# Questions at the Interface: A Minibinder Against CytR

The target is CytR, a bacterial DNA-binding transcriptional regulator.

Target sequence: MHRKLELPTVHIDNLTAAFDAVNYLYEQGHNRIGCIAGPEEMPLCHYRLQGYVQALRRCGIMVDPQYIARGDFTFEAGSKAMQQLLDLPQPPTAVFCHSDVMALGALSQAKRQGLKVPEDLSIIGFDNIDLTQFCDPPLTTIAQPRYEIGREAMLLLLDQMQGQHVGSGSRLMDCELIIRGSTRALP

Starting minibinder: MSSFDEFLLDIMRAFGVEDPEERLEEVKEALESEDIDALLALFPKASSEQVKEIIEIYEAYKENQ

Computed backbone of the complex, before any changes:
Amino acid sequence: MHRKLELPTVHIDNLTAAFDAVNYLYEQGHNRIGCIAGPEEMPLCHYRLQGYVQALRRCGIMVDPQYIARGDFTFEAGSKAMQQLLDLPQPPTAVFCHSDVMALGALSQAKRQGLKVPEDLSIIGFDNIDLTQFCDPPLTTIAQPRYEIGREAMLLLLDQMQGQHVGSGSRLMDCELIIRGSTRALP
Amino acid sequence: MSSFDEFLLDIMRAFGVEDPEERLEEVKEALESEDIDALLALFPKASSEQVKEIIEIYEAYKENQ
Repeated sequence: MHRKLELPTVHIDNLTAAFDAVNYLYEQGHNRIGCIAGPEEMPLCHYRLQGYVQALRRCGIMVDPQYIARGDFTFEAGSKAMQQLLDLPQPPTAVFCHSDVMALGALSQAKRQGLKVPEDLSIIGFDNIDLTQFCDPPLTTIAQPRYEIGREAMLLLLDQMQGQHVGSGSRLMDCELIIRGSTRALP
Repeated sequence: MSSFDEFLLDIMRAFGVEDPEERLEEVKEALESEDIDALLALFPKASSEQVKEIIEIYEAYKENQ
């Protein structure tokens, strides 16, 4: 084993970001909120799922395991996961996806099943990849503060290079929910 | 037609591709070859960064087929 350098790390607050997105769906009137989660073994997916669970519990909604489908961050996985959710006896009216790529697959699957987004189904992604502005409808998603993450990491590195004492733990950065066309308030 | 083909058609329409169904196979061939110049010609309203994003999504999709 060789480790050259241990640096403090800068990450997004995955739990809070997911919590806020799901709470936003609840505030828009959704009570049947699904989740397309990434692989359980990935820490970011664990925290995003915790945020989903905690938001539902805070809102008084019982967490139903049937409303949680899993994928591997691919388009096809998102498509298959959405099919699973829409085939439920009472399908969700909104779905939170752990990634934009899975959300894009989910969007395409909903359209194949004759649904209109956002009219029949709301979808939220995660990442704010550039293509989310150009899908139909444009995708509501969670933006990572990439510039600020890079800036904070550089400042921490500069402090260490100048002999400053910096902690070796993580720094958590806030995300922003970018509202586009894939979500709507229920009448 | 696959869900991925429908996604490509939607993206092609968003970027102003005329007759997208007729050009779908040409777009897929350019994605297969990672031919950025061909994709920029096919998507005249897209930046090279946006084209690279489409390539990345296609490569991940293809790897799971």

Nothing here was measured: the structures and the effects on binding are all computational predictions.

## Helices 1 and 4 against F75 and L131

Problem: In round 1, I54 on the binder's helix 4 packs against the target's L131. Will the target be bound less tightly after I54L?

Solution: No, about equally tightly, by prediction. The starting design remains the best design so far. L54 still packs on L131, probably because leucine and isoleucine are both greasy and alike in size.

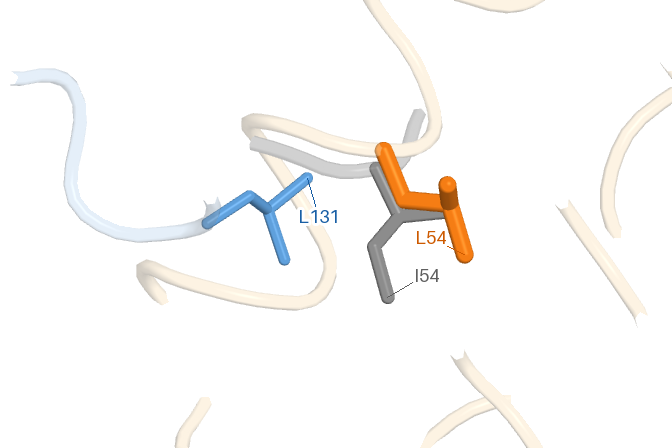
I54L beside the target's L131, with the old side chain gray, the new one orange and the target's residues blue. In every panel, a dashed line is a polar contact in that particular model; the text counts only contacts that most of the models share.

Problem: Round 2 makes two replacements on helix 1, F4W and E6S. F4 packs on the target's F75, while E6 only grazes S108 and R112. Briefly: F4W plus E6S and binding?

Solution: The pair is predicted to impair it, so the starting design is kept. Neither new residue has a placement the model trusts. Tryptophan's extra bulk may not suit the space by F75, but the two effects can't be separated.

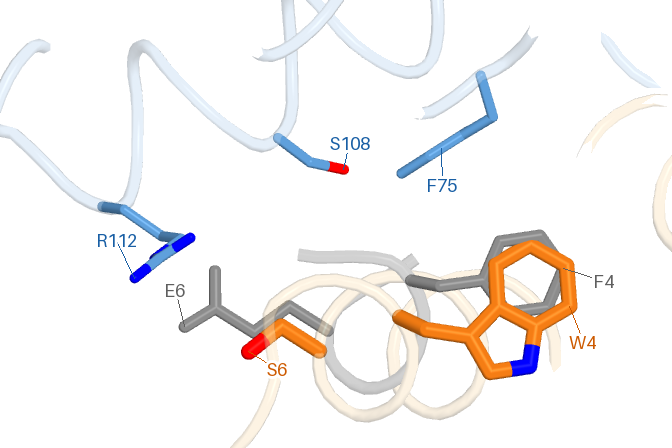
F4W and E6S laid onto the earlier design's pose, near the target's F75, S108 and R112.

Problem: Round 3 turns to E53 on helix 4. Its side chain hydrogen-bonds to the backbone of the target's D130 and L131 and packs on I129, D130 and L131, despite sitting near D130's like charge. What's the verdict on E53W?

Solution: Unfavourable, with weaker predicted binding; the starting design stays in place. No reliable position emerges for W53. A likely reason is that a large aromatic ring can't replace glutamate's hydrogen bonds.

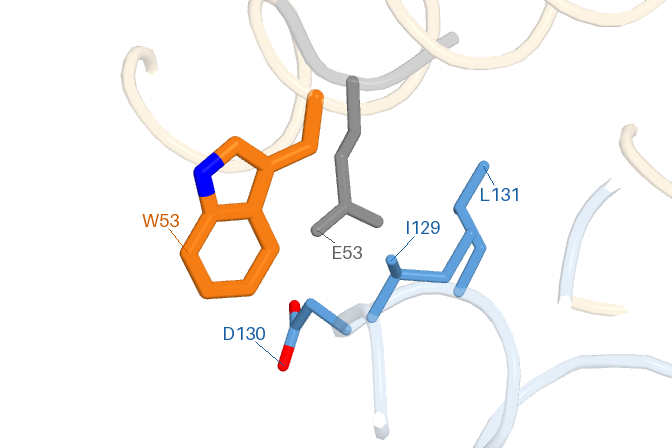
E53W laid onto the earlier design's pose, near the target's I129, D130 and L131.

## Helix 4 beside D130

Problem: In round 4, Q50 on helix 4 hydrogen-bonds to the target's D130 and packs on D130 and F134. Comment on whether Q50S favours or disfavours binding to the target.

Solution: It favours binding, and by a large predicted margin. The Q50S design becomes the best design so far. S50 keeps a hydrogen bond to D130, S47 gains one, and E49 now packs there, while Y61 loses its contact with E76. The smaller side chain may fit more easily, but these contacts don't fully explain so large a gain.

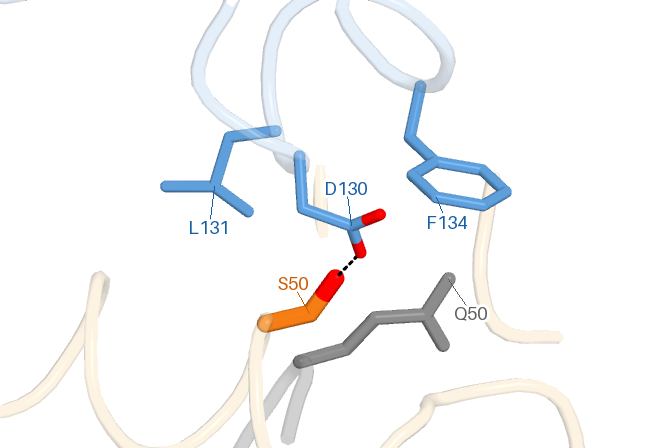
Q50S near the target's D130, L131 and F134.

Problem: Round 5 replaces two helix 4 neighbours, E53N and I54V. E53 holds the backbone of the target's D130 and L131, and I54 packs on L131. Would the E53N, I54V variant be a stronger or a weaker candidate for binding the target?

Solution: Weaker, and far so in the prediction; the Q50S design is retained. N53 keeps the backbone hydrogen bonds but no longer packs on D130, and V54 still packs on L131. Both new side chains are smaller, which may loosen the fit, yet the surviving contacts don't account for the size of the loss.

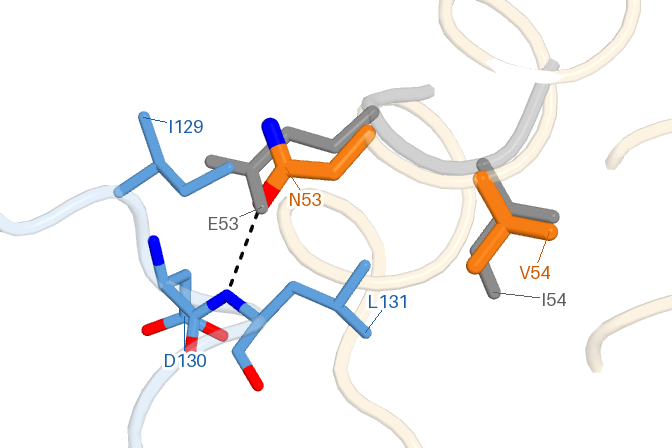
E53N and I54V near the target's I129, D130 and L131.

## From the N-terminus to the end of helix 4

Problem: Round 6 looks at M1, at the binder's flexible start, which makes only slight contact with the target's R112. Will the target be bound less tightly after M1S?

Solution: No, the predicted strength is about the same, and the Q50S design carries on. Residue 1 now hydrogen-bonds to R112 through its backbone, a contact that doesn't directly use the serine side chain.

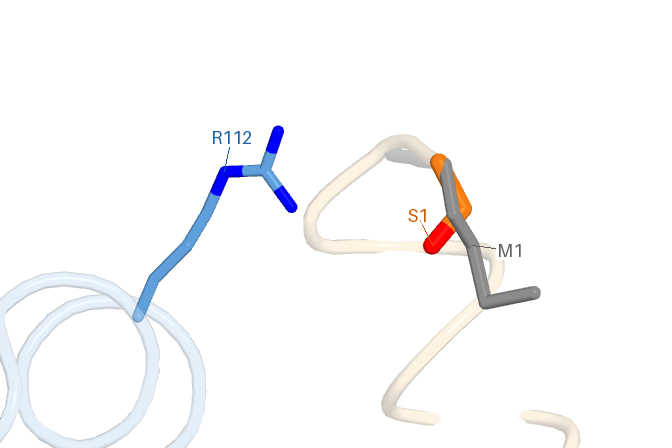
M1S near the target's R112.

Problem: Round 7 combines I11T on helix 1 with S50T on helix 4. I11 packs on the target's C135, and S50 hydrogen-bonds to D130. Briefly: I11T plus S50T and binding?

Solution: Predicted to impair it, so the Q50S design holds its place. T11 makes only a glancing contact with L131, and T50 loses the hydrogen bond to D130, as does S47. Threonine is more polar than isoleucine, which may weaken the greasy contact at position 11, but either replacement could be responsible.

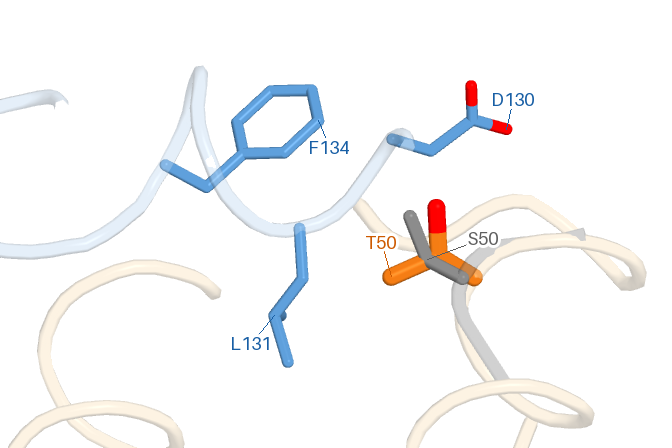
S50T near the target's D130, L131 and F134.

Problem: Round 8 pairs S47T, in the loop before helix 4, with N64Q near the binder's end. S47 hydrogen-bonds to the target's D130, and N64 lightly touches T74 and E76. What's the verdict on S47T plus N64Q?

Solution: Favourable: predicted binding improves, and this pair joins Q50S in the best design so far. T47 keeps the bond to D130. Q64 hydrogen-bonds to D72 and T74 and packs on T74, perhaps helped by its longer side chain. The round doesn't show which replacement matters more.

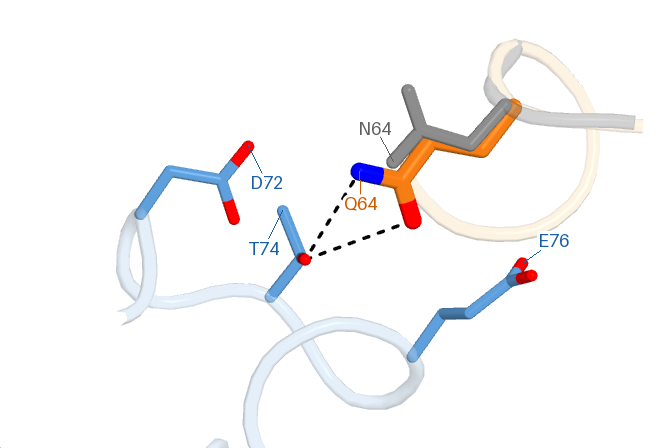
N64Q near the target's D72, T74 and E76.

## Helix 1 along F134 and F75

Problem: In round 9, A14 on helix 1 packs on the target's F134. Comment on whether A14N favours or disfavours binding to the target.

Solution: It does neither, according to the prediction, and the best design so far is unchanged. N14 still packs on F134 and adds a hydrogen bond to its backbone. The cost of drawing a polar group out of water may offset that bond.

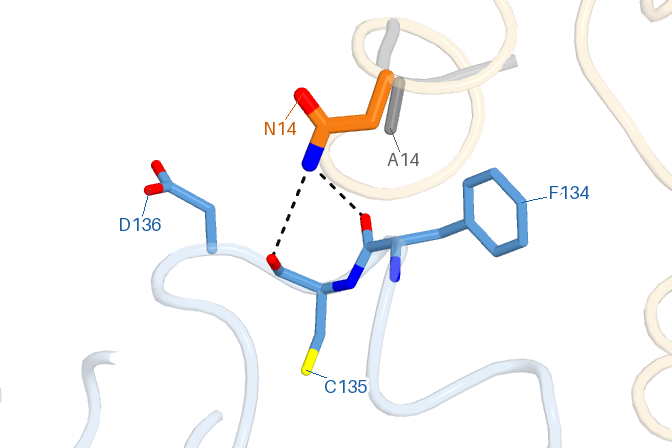
A14N near the target's F134, C135 and D136.

Problem: Round 10 makes S3V and F4M together. S3 hydrogen-bonds to the target's S108 through its backbone, and F4 packs on F75. Would the S3V, F4M variant be a stronger or a weaker candidate for binding the target?

Solution: Stronger, it seems from the prediction, and both replacements enter the best design so far. V3 packs on F75, S108 and R112, and M4 keeps the contact with F75. Valine's greasy side chain probably suits F75 better than serine's polar one, though the pair's gain can't be divided.

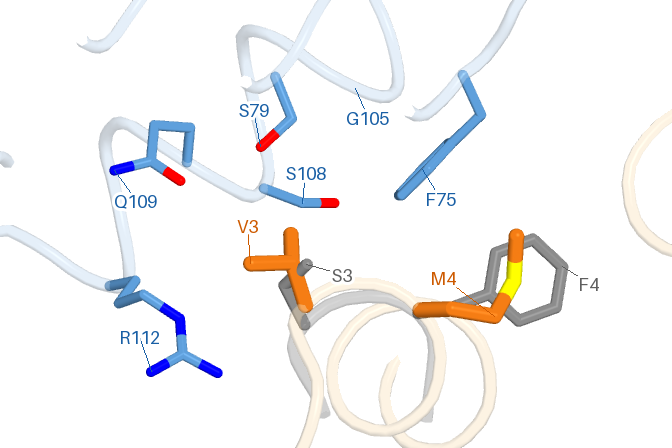
S3V and F4M near the target's F75, S79, G105, S108, Q109 and R112.

Problem: Round 11 alters two helix 1 aromatics, F7W and F15M. F7 packs on the target's F75 and L104, and F15 on L131 and F134. Will the target be bound less tightly after this double replacement?

Solution: Yes, less tightly, the model predicts, so the round 10 design is kept. W7 trades L104 for L131, while M15 keeps F134 but loses L131. Changed size and shape at these greasy contacts may explain the loss, without showing which position causes it.

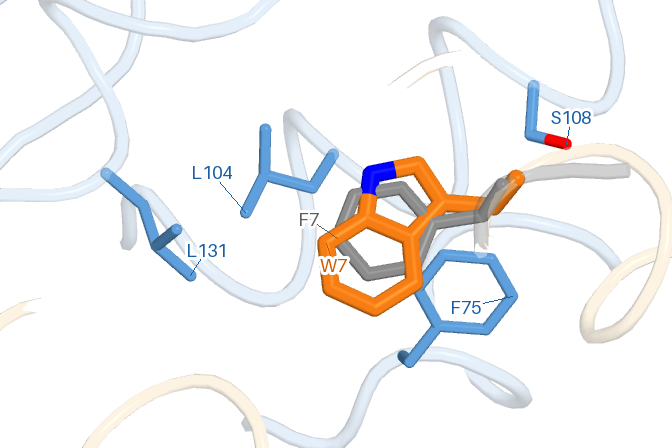
F7W near the target's F75, L104, S108 and L131.

## Helix 4 from E49 to Q64

Problem: In round 12, E49 packs on the target's D130. Briefly: E49Q and binding?

Solution: Almost no predicted effect, and the round 10 design stays. Q49 packs on D130 as E49 did. Removing a negative charge near D130 evidently matters little in this model.

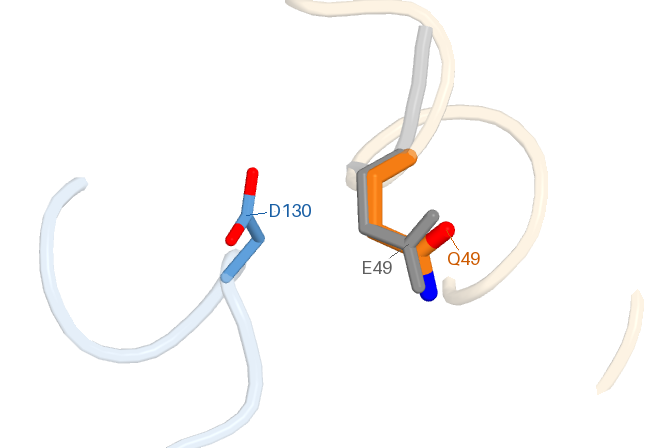
E49Q near the target's D130.

Problem: Round 13 repeats E49Q and adds Q64N. Q64 hydrogen-bonds to the target's D72 and T74 and packs on T74. What's the verdict on the pair?

Solution: Neutral. Predicted binding is about unchanged, and the round 10 design continues. Q49 still packs on D130, but N64 merely brushes T74 and E76. Since E49Q alone is also neutral, the longer Q64 side chain seems to add little here, despite its hydrogen bonds.

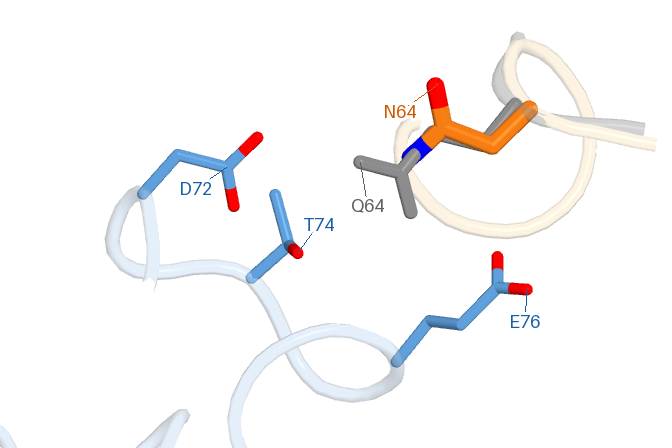
Q64N near the target's D72, T74 and E76.

Problem: Round 14 joins E49R to S50D. E49 packs on the target's D130, and S50 packs on D130, L131 and F134. Comment on whether the pair favours or disfavours binding to the target.

Solution: It strongly disfavours binding in the prediction, and the round 10 design is untouched. R49 gains a salt bridge with D130 but sits near the like-charged R146. D50 places a negative charge close to D130, a probable cost, although the two replacements aren't tested apart.

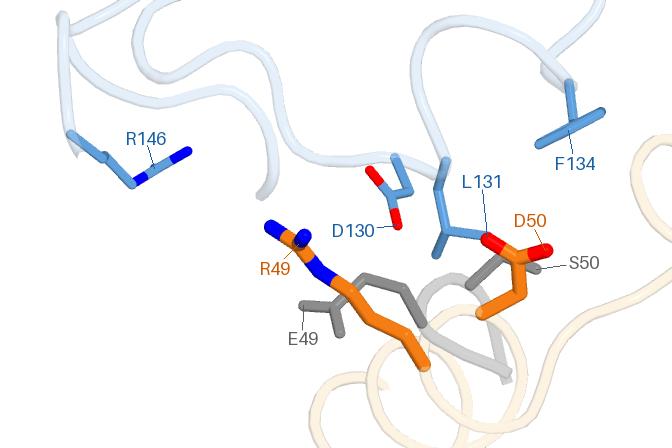
S50D and E49R near the target's D130, L131, F134 and R146.

## The F75–V101 patch and the C135 side

Problem: Round 15 makes I57S and Y61F on helix 4. I57 packs on the target's F75 and V101, and Y61 lightly touches E76. Would the I57S, Y61F variant be a stronger or a weaker candidate for binding the target?

Solution: Much weaker, by prediction; the round 10 design remains. The model can't place either new residue with confidence. Serine is small and polar, a poor substitute for isoleucine between greasy neighbours, though Y61F may contribute too.

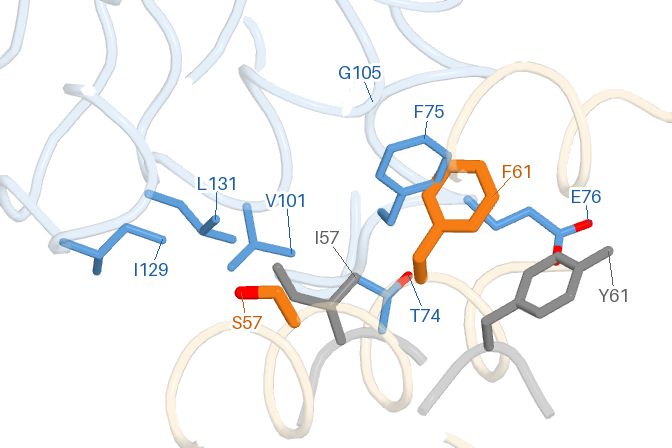
I57S and Y61F laid onto the earlier design's pose, near the target's T74, F75, E76, V101, G105, I129 and L131.

Problem: Round 16 returns to helix 1 with I11V and A14Q. I11 packs on the target's C135, and A14 on F134. Will the target be bound less tightly after the two replacements?

Solution: No, about equally tightly in the prediction, and the round 10 design is still the reference. V11 packs on L131 instead of C135, Q14 touches F134, C135 and D136, and F15 loses L131. Valine stays greasy like isoleucine, which may help preserve binding.

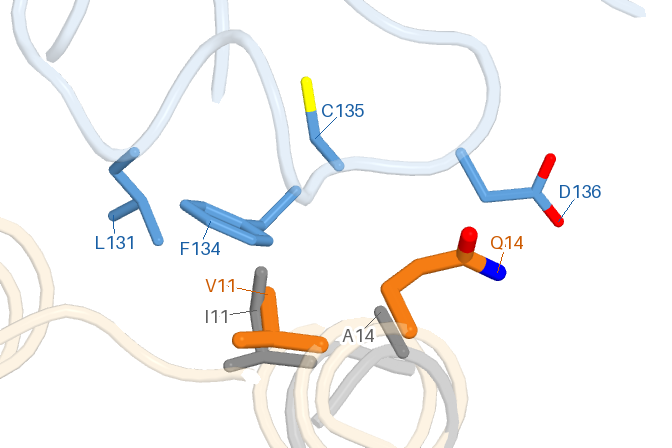
A14Q and I11V near the target's L131, F134, C135 and D136.

Problem: Round 17 pairs M4Q on helix 1 with I57L on helix 4. M4 packs on the target's F75, and I57 on F75 and V101. Briefly: M4Q plus I57L and binding?

Solution: Predicted to impair it severely, so the pair is not carried forward. Neither new residue settles into a dependable position. Glutamine's polarity probably suits F75 poorly, but a share of the loss may belong to I57L.

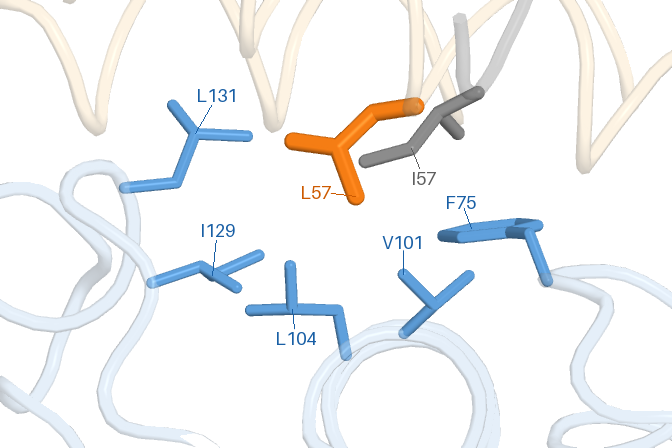
I57L laid onto the earlier design's pose, near the target's F75, V101, L104, I129 and L131.

The overall best is therefore the round 10 design, carrying S3V, F4M, S47T, Q50S and N64Q. It is predicted to bind far better than the starting design.

Final sequence: MSVMDEFLLDIMRAFGVEDPEERLEEVKEALESEDIDALLALFPKATSESVKEIIEIYEAYKEQQ

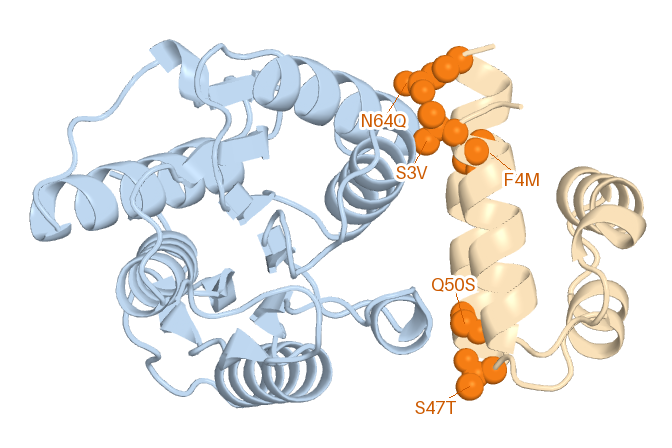
The whole final complex, with the target pale blue, the binder pale orange and the side chains that differ from the start shown as orange spheres.

## What this target wants from a binder

The predictions favor greasy side chains from helix 1 and helix 4 against the target's F75, V101, L131 and F134. At position 4, F and M both serve, while W and Q appear only in losing pairs. At position 57, I is the safe choice: S and L each sit in heavily losing pairs. F7 and F15 are best kept together, since changing both weakens predicted binding. Position 54 accepts I or L; V is unresolved.

Beside D130, position 50 favors a small S. Q is clearly worse there, and T and D occur only in losing pairs, so added negative charge is best avoided. E53 deserves keeping: W alone weakens predicted binding, and N fails alongside I54V.

Other positions look more forgiving. M1S, A14N and E49Q are each neutral alone. V3 and T47 arrive in winning pairs, so their own shares are unknown, and Q64's hydrogen bonds seem to add little. An extra contact, then, is no guarantee of stronger predicted binding.